# Pairing a minibinder with the exposed strands of maltose O-acetyltransferase

An exposed β-strand poses a mixed chemical problem. Its backbone amides and carbonyls need precisely placed hydrogen-bond partners, while its nonpolar side chains need cover from water. The site here, on maltose O-acetyltransferase from the Terrabacteria group, offers short strands with loops between them, and the binder is a 69-residue miniprotein. Nothing was measured in a laboratory: all structures and outcomes are computational predictions.

Target sequence: MVEIGNNVQIPDGVTILTHGYDWSVLKGVYGNVMGSAGHVKIGNNVFIGMNSTILKGTTIGDNVIIGANSLVNKDIPSNTVVAGDPARIIMDLDTYFHKRLDVQLKEAKELVISYYEYYGEIPSKAVLSEFFWLFTDSKDNKILPKKWNETMHLVNNYNQSFKKWKESKPKFKNYDDFINWCLDDK

Starting binder: EQYLEAGDYTVPIRVKEGDRERIVQARARLEESPTLAPGEPVTVIVELRNGGNDNSFRLVPDPAELRPL

The two are predicted to dock like this:
């Protein structure tokens, strides 16, 4: 049996096993007939990276990120990032979250610079839809543009994300302030 | 030995929707027609829509859990 909680994302190539057949070897050597079945239980808010394999009898907790091409052969505790073959805990989820926050400015700046390099244009607000919170204050914008609103609706939890945006203060005054900062090192 | 015809099946998956749990009969596709020993596992491609999440994955279950669609 497979159990899957809320907000679970399983991209292409993921394989889940609830049964095995390796007892065929044990029967051949020892004569014993054995079962090889195990439930897989996946909690809430889980991402399983592409081409990963989940072995029978494993329980994956809540708020877990599993890296691509991972082999999950053991229970995975909640609030962790794991990866590898076999999968190992890389860090707790809170540590990963703060690492991702720390690089947001760098990644946003690199996007602007790369876009300008490749297209000879500054990226529009729509191109920056994943970073709009850096330069857009919720107190000044009661209705999000279509592209930004679509980003807020991605992968569920819109109300939580909207609330978080309303509670946050942008790092830049506006779009122009952000763009000028990105391109300031002529 | 058991011949299993390629095609569409269902497989039971327990899902959580909000605070509730239920068993859904998820669509499972068998791409090839194997001849299986009793209890030999088989690989199917499962498609599951759960609370706005569209997931597709390979499952290796007991073929006794498969029901023709």
């Amino acid at each position: 049996m497979v159990e899957i909680g809320n907000n679970v994302q399983i991209p292409d190539g993921v394989t889940i096993l609830t049964h095995g057949y390796d007892w065929s070897v044990l029967k051949g050597v020892y004569g014993n007939v054995m079962g090889s079945a195990g439930h897989v239980k996946i909690g809430n808010n889980v991402f399983i990276g592409m081409n990963s394999t989940i072995l029978k009898g494993t329980t994956i907790g809540d708020n877990v990120i599993i890296g691509a091409n991972s082999l999950v052969n053991k229970d995975i505790p909640s609030n962790t990032v794991v990866a590898g073959d076999p999968a190992r805990i890389i860090m707790d989820l809170d540590t990963y979250f703060h690492k991702r926050l720390d690089v947001q400015l760098k990644e946003a700046k690199e996007l602007v610079i790369s876009y300008y390099e490749y297209y000879g244009e500054i990226p529009s607000k729509a191109v920056l839809s994943e970073f709009f919170w850096l330069f857009t204050d919720s107190k000044d914008n009661k209705i999000l543009p279509k592209k930004w609103n679509e980003t807020m609706h991605l992968v569920n939890n819109y109300n939580q994300s909207f609330k978080k945006w309303k509670e946050s203060k942008p790092k830049f005054k506006n779009y122009d302030d952000f763009i000028n900062w990105c391109l300031d090192d002529k | 030995e058991q011949y299993l015809e390629a095609g569409d099946y269902t497989v039971p998956i327990r899902v959580k929707e909000g605070d509730r749990e239920r068993i859904v009969q998820a669509r499972a596709r068998l791409e090839e027609s194997p001849t299986l020993a009793p209890g030999e596992p088989v690989t199917v491609i499962v498609e599951l829509r759960n609370g706005g999440n569209d997931n597709s994955f390979r499952l290796v279950p007991d073929p006794a859990e498969l029901r023709p669609l």

At the start, the binder's first strand pairs with target Val2 and Ile4, and its fourth strand with the stretch from target Val14 to His19. Each step alters the binder and is compared with the running best.

## 1. What does N50H do in the binder's third strand?

It ranks higher and becomes the running best. Binder Asn50 hydrogen-bonds to the backbone of target Gly5, whereas His50 only grazes target Ile4, Gly5 and Asn6. The imidazole ring may suit this edge of the site better than an amide, but the contacts do not explain the gain.

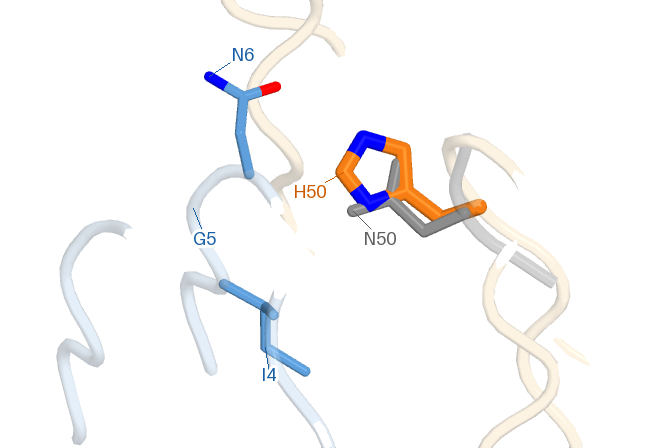
N50H beside target Ile4, Gly5 and Asn6, with the old side chain in gray, the new one in orange and target residues in blue. Dashes in these pictures mark polar contacts in a single prediction; some don't hold up in repeat predictions, and the text doesn't count them.

## 2. Does reversing a charge with R20E matter?

The calculation barely separates the two designs, so Arg20 stays. Neither arginine nor glutamate at this position in the binder's second strand holds a contact with the target, which probably explains the indifference.

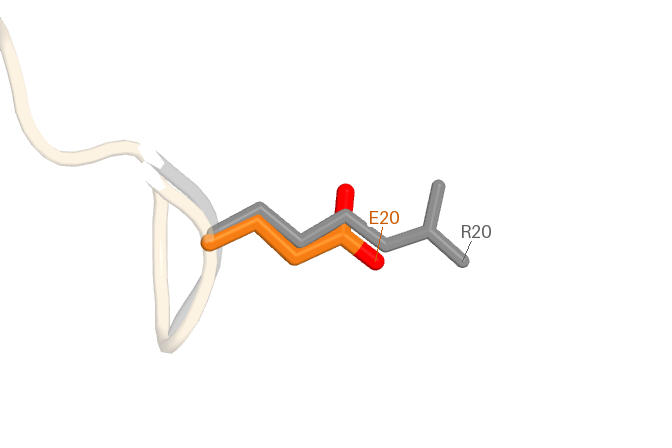
R20E, with no target residue near enough to draw.

## 3. How do E47S and G52D fare together?

The pair is expected to enhance affinity, and both changes are carried forward. Binder position 47, in the third strand, stays clear of the target, while the new loop residue Asp52 brushes target Asn156, where glycine had no lasting contact. Elsewhere, binder Glu40 now rests against target Tyr21, and binder Pro41 against target His19. The binder may be seated a little differently, but neither change can be credited alone.

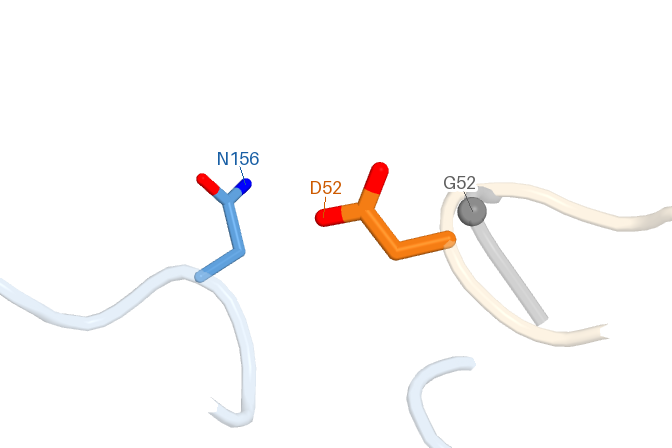
G52D beside target Asn156.

## 4. What follows from D62S, in the loop after the fourth strand?

Predicted affinity is essentially unchanged, and Asp62 is retained. Both binder residues lie against target His19, and serine adds a hydrogen bond to it involving the backbone. That bond may offset the loss of the carboxylate, or neither may matter much.

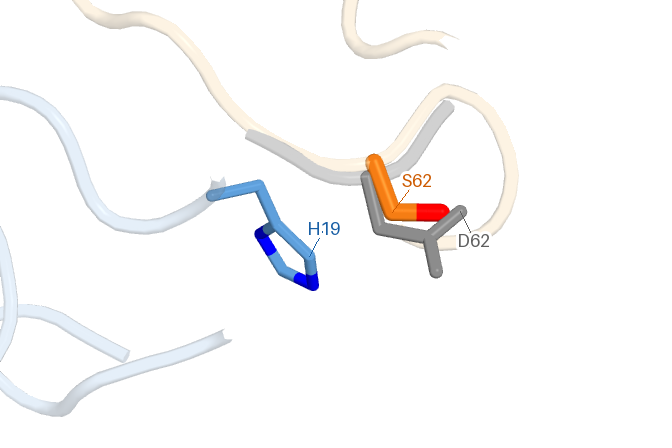
D62S next to target His19.

## 5. What happens when P41W is combined with F57M?

The calculation strongly disfavors the pair, and it is dropped. In the binder's fourth strand, Phe57 covers target Ile4, Ile10, Val14 and Ile16, while methionine reaches only Ile10 and Ile16. In a binder loop, Trp41 keeps proline's contact with target Tyr21 but loses the one with His19. The backbone bond from binder Val60 to target His19 also disappears.

A broad, rigid ring plausibly covers this nonpolar patch better than a thin, flexible chain, although tryptophan could also be responsible for the drop.

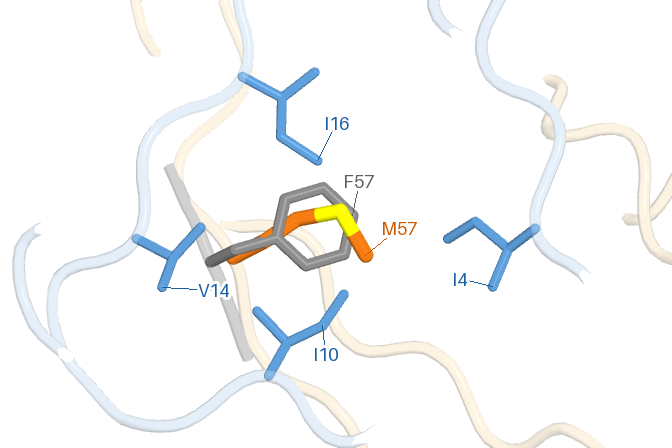
F57M among target Ile4, Ile10, Val14 and Ile16.

## 6. What does E65Y bring to the binder's tail?

It ranks far lower, so Glu65 remains. The glutamate only skims target Met1 and Thr18, and tyrosine finds no stable contact at all. Target His19 meanwhile exchanges binder Pro41 for binder Pro63 as a neighbor. The bulky ring may rearrange the tail, but these small shifts do not account for so large a penalty.

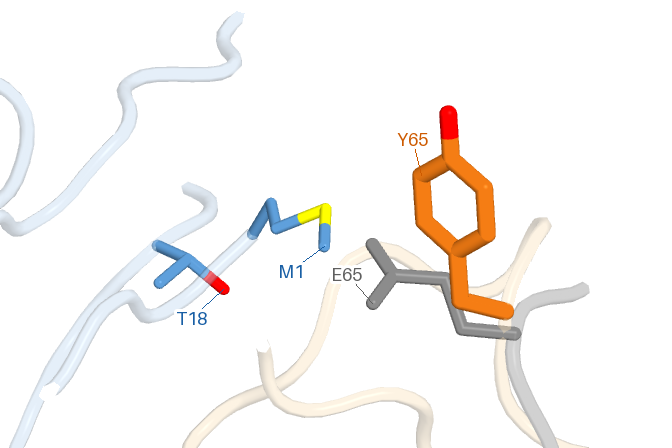
E65Y with target Met1 and Thr18.

## 7. How does the amide of D62N compare with the acid?

Asparagine is inferior by the score and is not kept. It still lies against target His19, but binder Glu40 loses touch with target Tyr21, and binder Pro41 with His19. Because neutral serine was tolerated, loss of charge alone is an unlikely cause. The amide may instead alter how the neighboring loops settle.

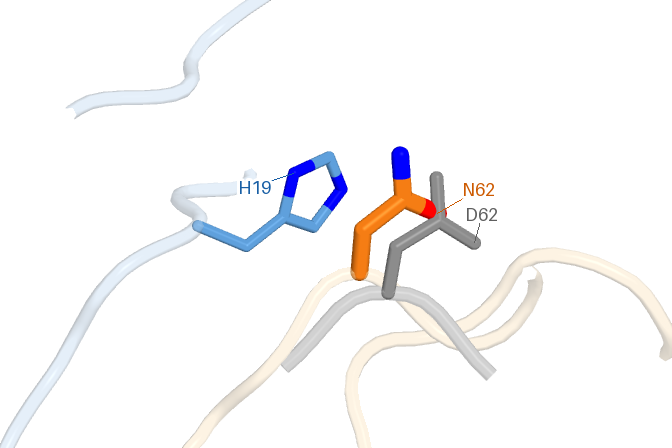
D62N next to target His19.

## 8. What is the effect of R14L in the first strand?

The design ranks about level, and Arg14 stays. Leucine gives up the salt bridge to target Glu3 but still lies against that residue and preserves the backbone bonds to target Val2 and Ile4. Binder His50 also gains a bond to the backbone of target Gly5. Strand pairing seems to count for more here than the ion pair, which may have to compete with water.

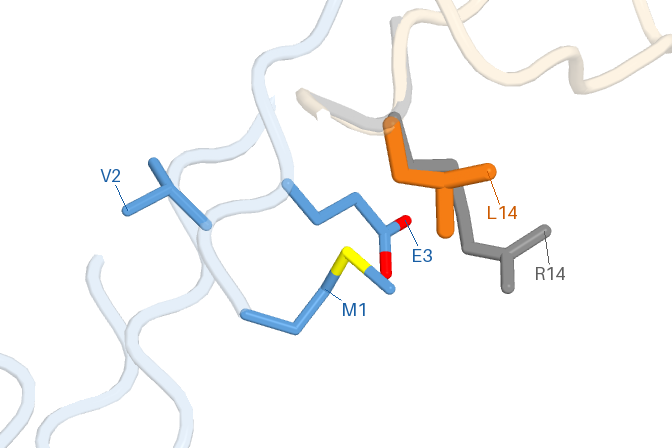
R14L with target Met1, Val2 and Glu3.

## 9. Where do V15T and L59Y lead?

Together they are expected to reduce affinity sharply, and both are discarded. In the binder's first strand, Thr15 grazes target Ile4 just as valine does. In the fourth, Tyr59 extends beyond leucine's partner, target Ile16, to reach Val2 and Thr18, and binder His50 gains a bond to target Asn6.

However, binder Lys16 loses its backbone bond to target Ile4 and its contact with Gly5, and binder Gly18 loses its bond to Asn6. The larger ring may pry the first strand away, or the polar threonine may unsettle it; this step cannot tell which.

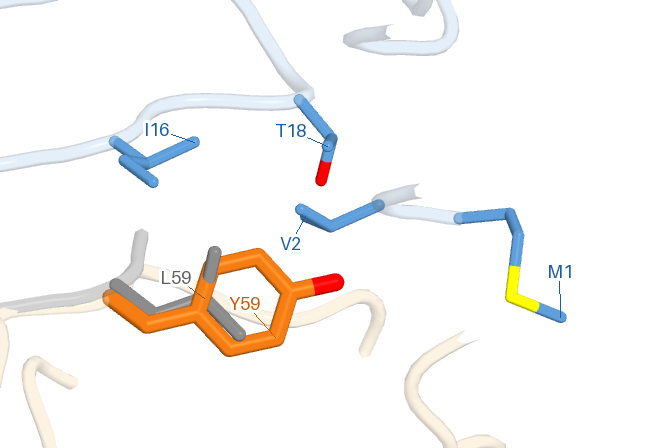
L59Y among target Met1, Val2, Ile16 and Thr18.

## 10. How does the loop after the first strand respond to G18L?

The change is disfavored by the calculation, so glycine remains. Binder Gly18 hydrogen-bonds through its backbone to target Asn6, which leucine merely brushes. Binder His50 picks up a bond to Asn6, but binder Phe57 slips off target Val14. Glycine probably allows a close approach or a backbone bend that is difficult for leucine.

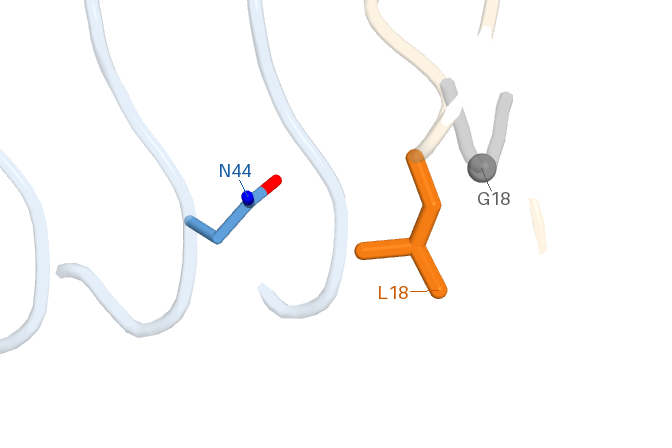
G18L near target Asn44, with the old binder overlaid on the new pose.

## 11. What does P61I do at the end of the fourth strand?

Isoleucine is superior by the score and joins the running best. Both binder residues only lightly touch target Thr18 and His19, so the contacts offer no explanation. One possibility is that β-branched isoleucine, which favors strands and has the backbone NH that proline lacks, steadies the segment that pairs with the target.

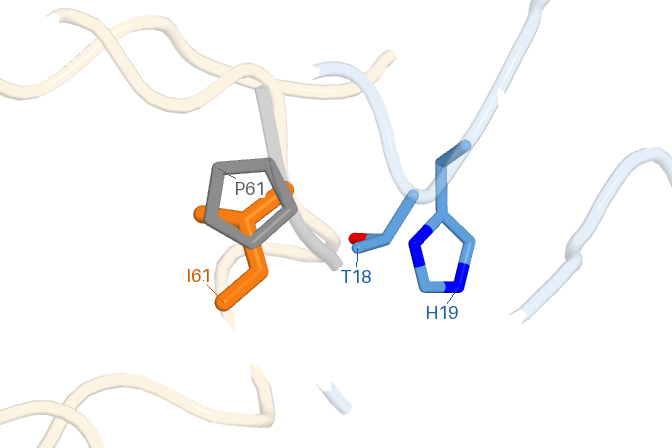
P61I beside target Thr18 and His19.

## 12. How does D62S behave next to Ile61?

Again the ranking hardly moves, and aspartate stays. In this background, binder Asp62 already has a backbone hydrogen bond to target His19 as well as lying against it. Serine does the same, so the two appear interchangeable.

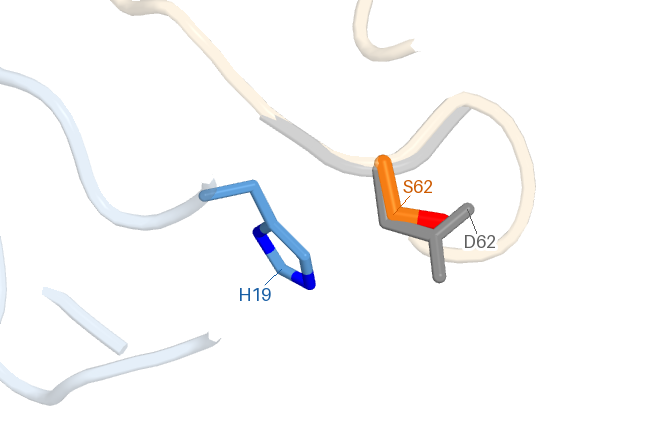
D62S with target His19.

## 13. Does L69Q at the binder's C-terminus make a difference?

The calculation shows no real preference, and Leu69 is kept. Neither side chain stays in contact with the target, so exchanging a nonpolar group for a polar one probably leaves the interface undisturbed.

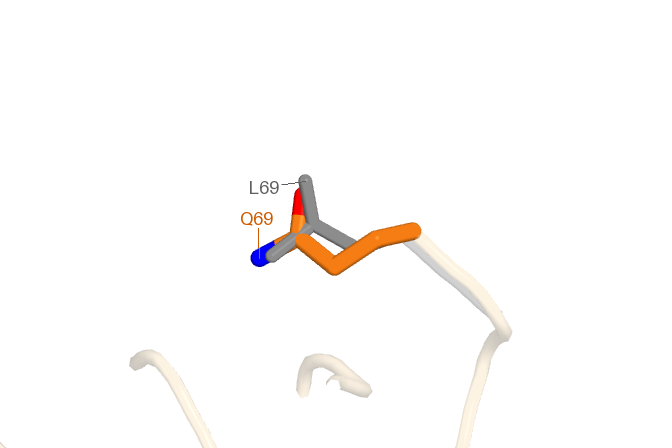
L69Q, with no target residue close enough to show.

## 14. What comes of making E40K and P41F in the same loop?

This design is far inferior by the score, and neither change survives. Binder Lys40 rests on target Tyr21 as glutamate does, and Phe41 adds target His19 to proline's contact with Tyr21. Binder Asp52 and Asn53 settle against target Asn156 and Asn7, respectively, but binder Gly18 loses its bond to target Asn6.

As in step 5, a large aromatic replacing Pro41 accompanies a steep fall. Proline may hold the loop in shape, though it is not changed alone in either step.

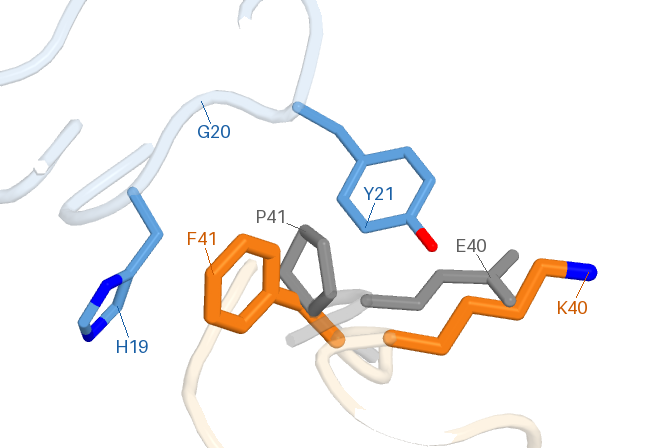
P41F and E40K near target His19, Gly20 and Tyr21.

## 15. What is the result of R27D in the second strand?

No appreciable change in affinity is expected, and Arg27 stays. Neither residue at this binder position has a persistent target partner, so the reversed charge presumably has little to act on.

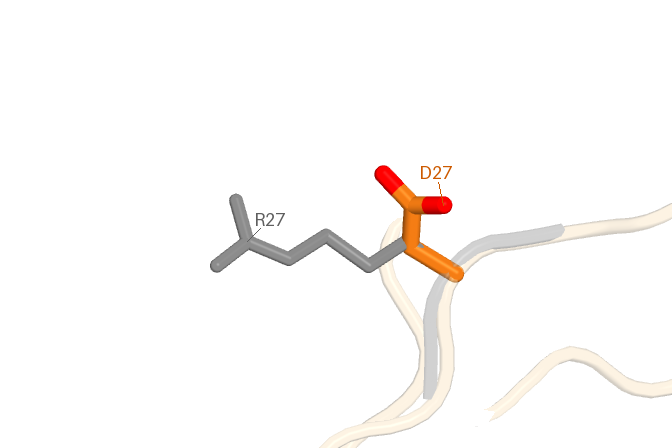
R27D, with no target residue within drawing range.

## 16. How do E21K and V60R work out together?

They rank about the same as the running best and are not adopted. In the binder's second strand, Lys21 replaces a like-charge encounter with target Glu3 by a salt bridge. In the fourth, Arg60 preserves valine's backbone bonds to target Ile16 and Thr18 and its contact with Leu17. The changes could offset each other, but the result agrees with step 8 in suggesting that an ion pair with Glu3 is worth little.

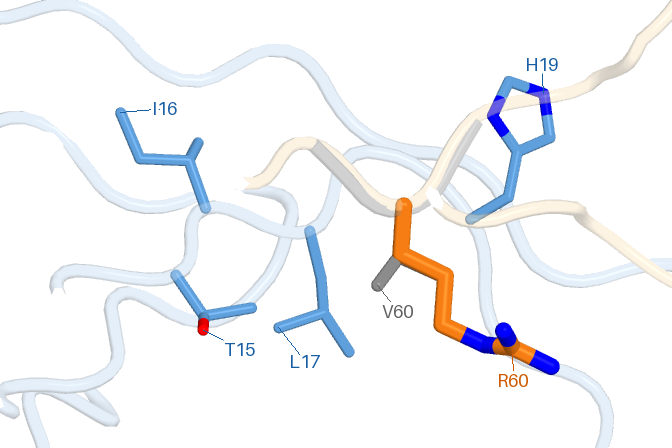
V60R with target Thr15, Ile16, Leu17 and His19.

## The resulting design

The best design overall comes from step 11 and carries E47S, N50H, G52D and P61I. It ranks far higher than the start, and its interface is predicted with confidence.

Final binder: EQYLEAGDYTVPIRVKEGDRERIVQARARLEESPTLAPGEPVTVIVSLRHGDNDNSFRLVIDPAELRPL

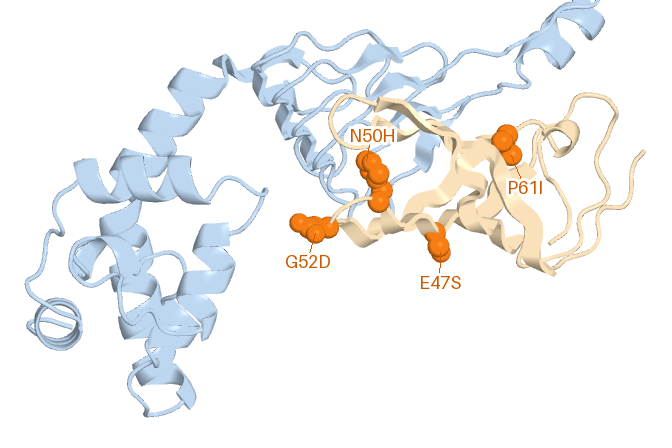
The final complex, with the target in pale blue, the binder in pale orange and side chains that differ from the start as orange spheres.

## What this target wants

The predictions favor a binder that pairs with both exposed strands. Binder Arg14 and Lys16 bond to the backbone at target Val2 and Ile4, while binder Arg58 and Val60 do so at target Val14, Ile16 and Thr18. Side chains at binder positions 14 and 60 appear flexible in identity as long as that pairing holds.

The favored designs cover the target's nonpolar patch with binder Ile13, aromatic Phe57 and medium-sized Leu59, and meet the backbone at target Val8 and Ile10 with the amides of binder Asn53 and Asn55. At the binder's margins, the calculation prefers glycine at 18, histidine at 50, isoleucine at 61, aspartate or serine at 62, and Ser47 with Asp52 as a pair.

The predictions argue against leucine at binder position 18, asparagine at 62 and tyrosine at 65. Aromatics at 41, methionine at 57 and tyrosine at 59 also warrant caution, although each is tested only alongside another change. Salt bridges to target Glu3 and swaps at positions away from the target bring no clear computed benefit.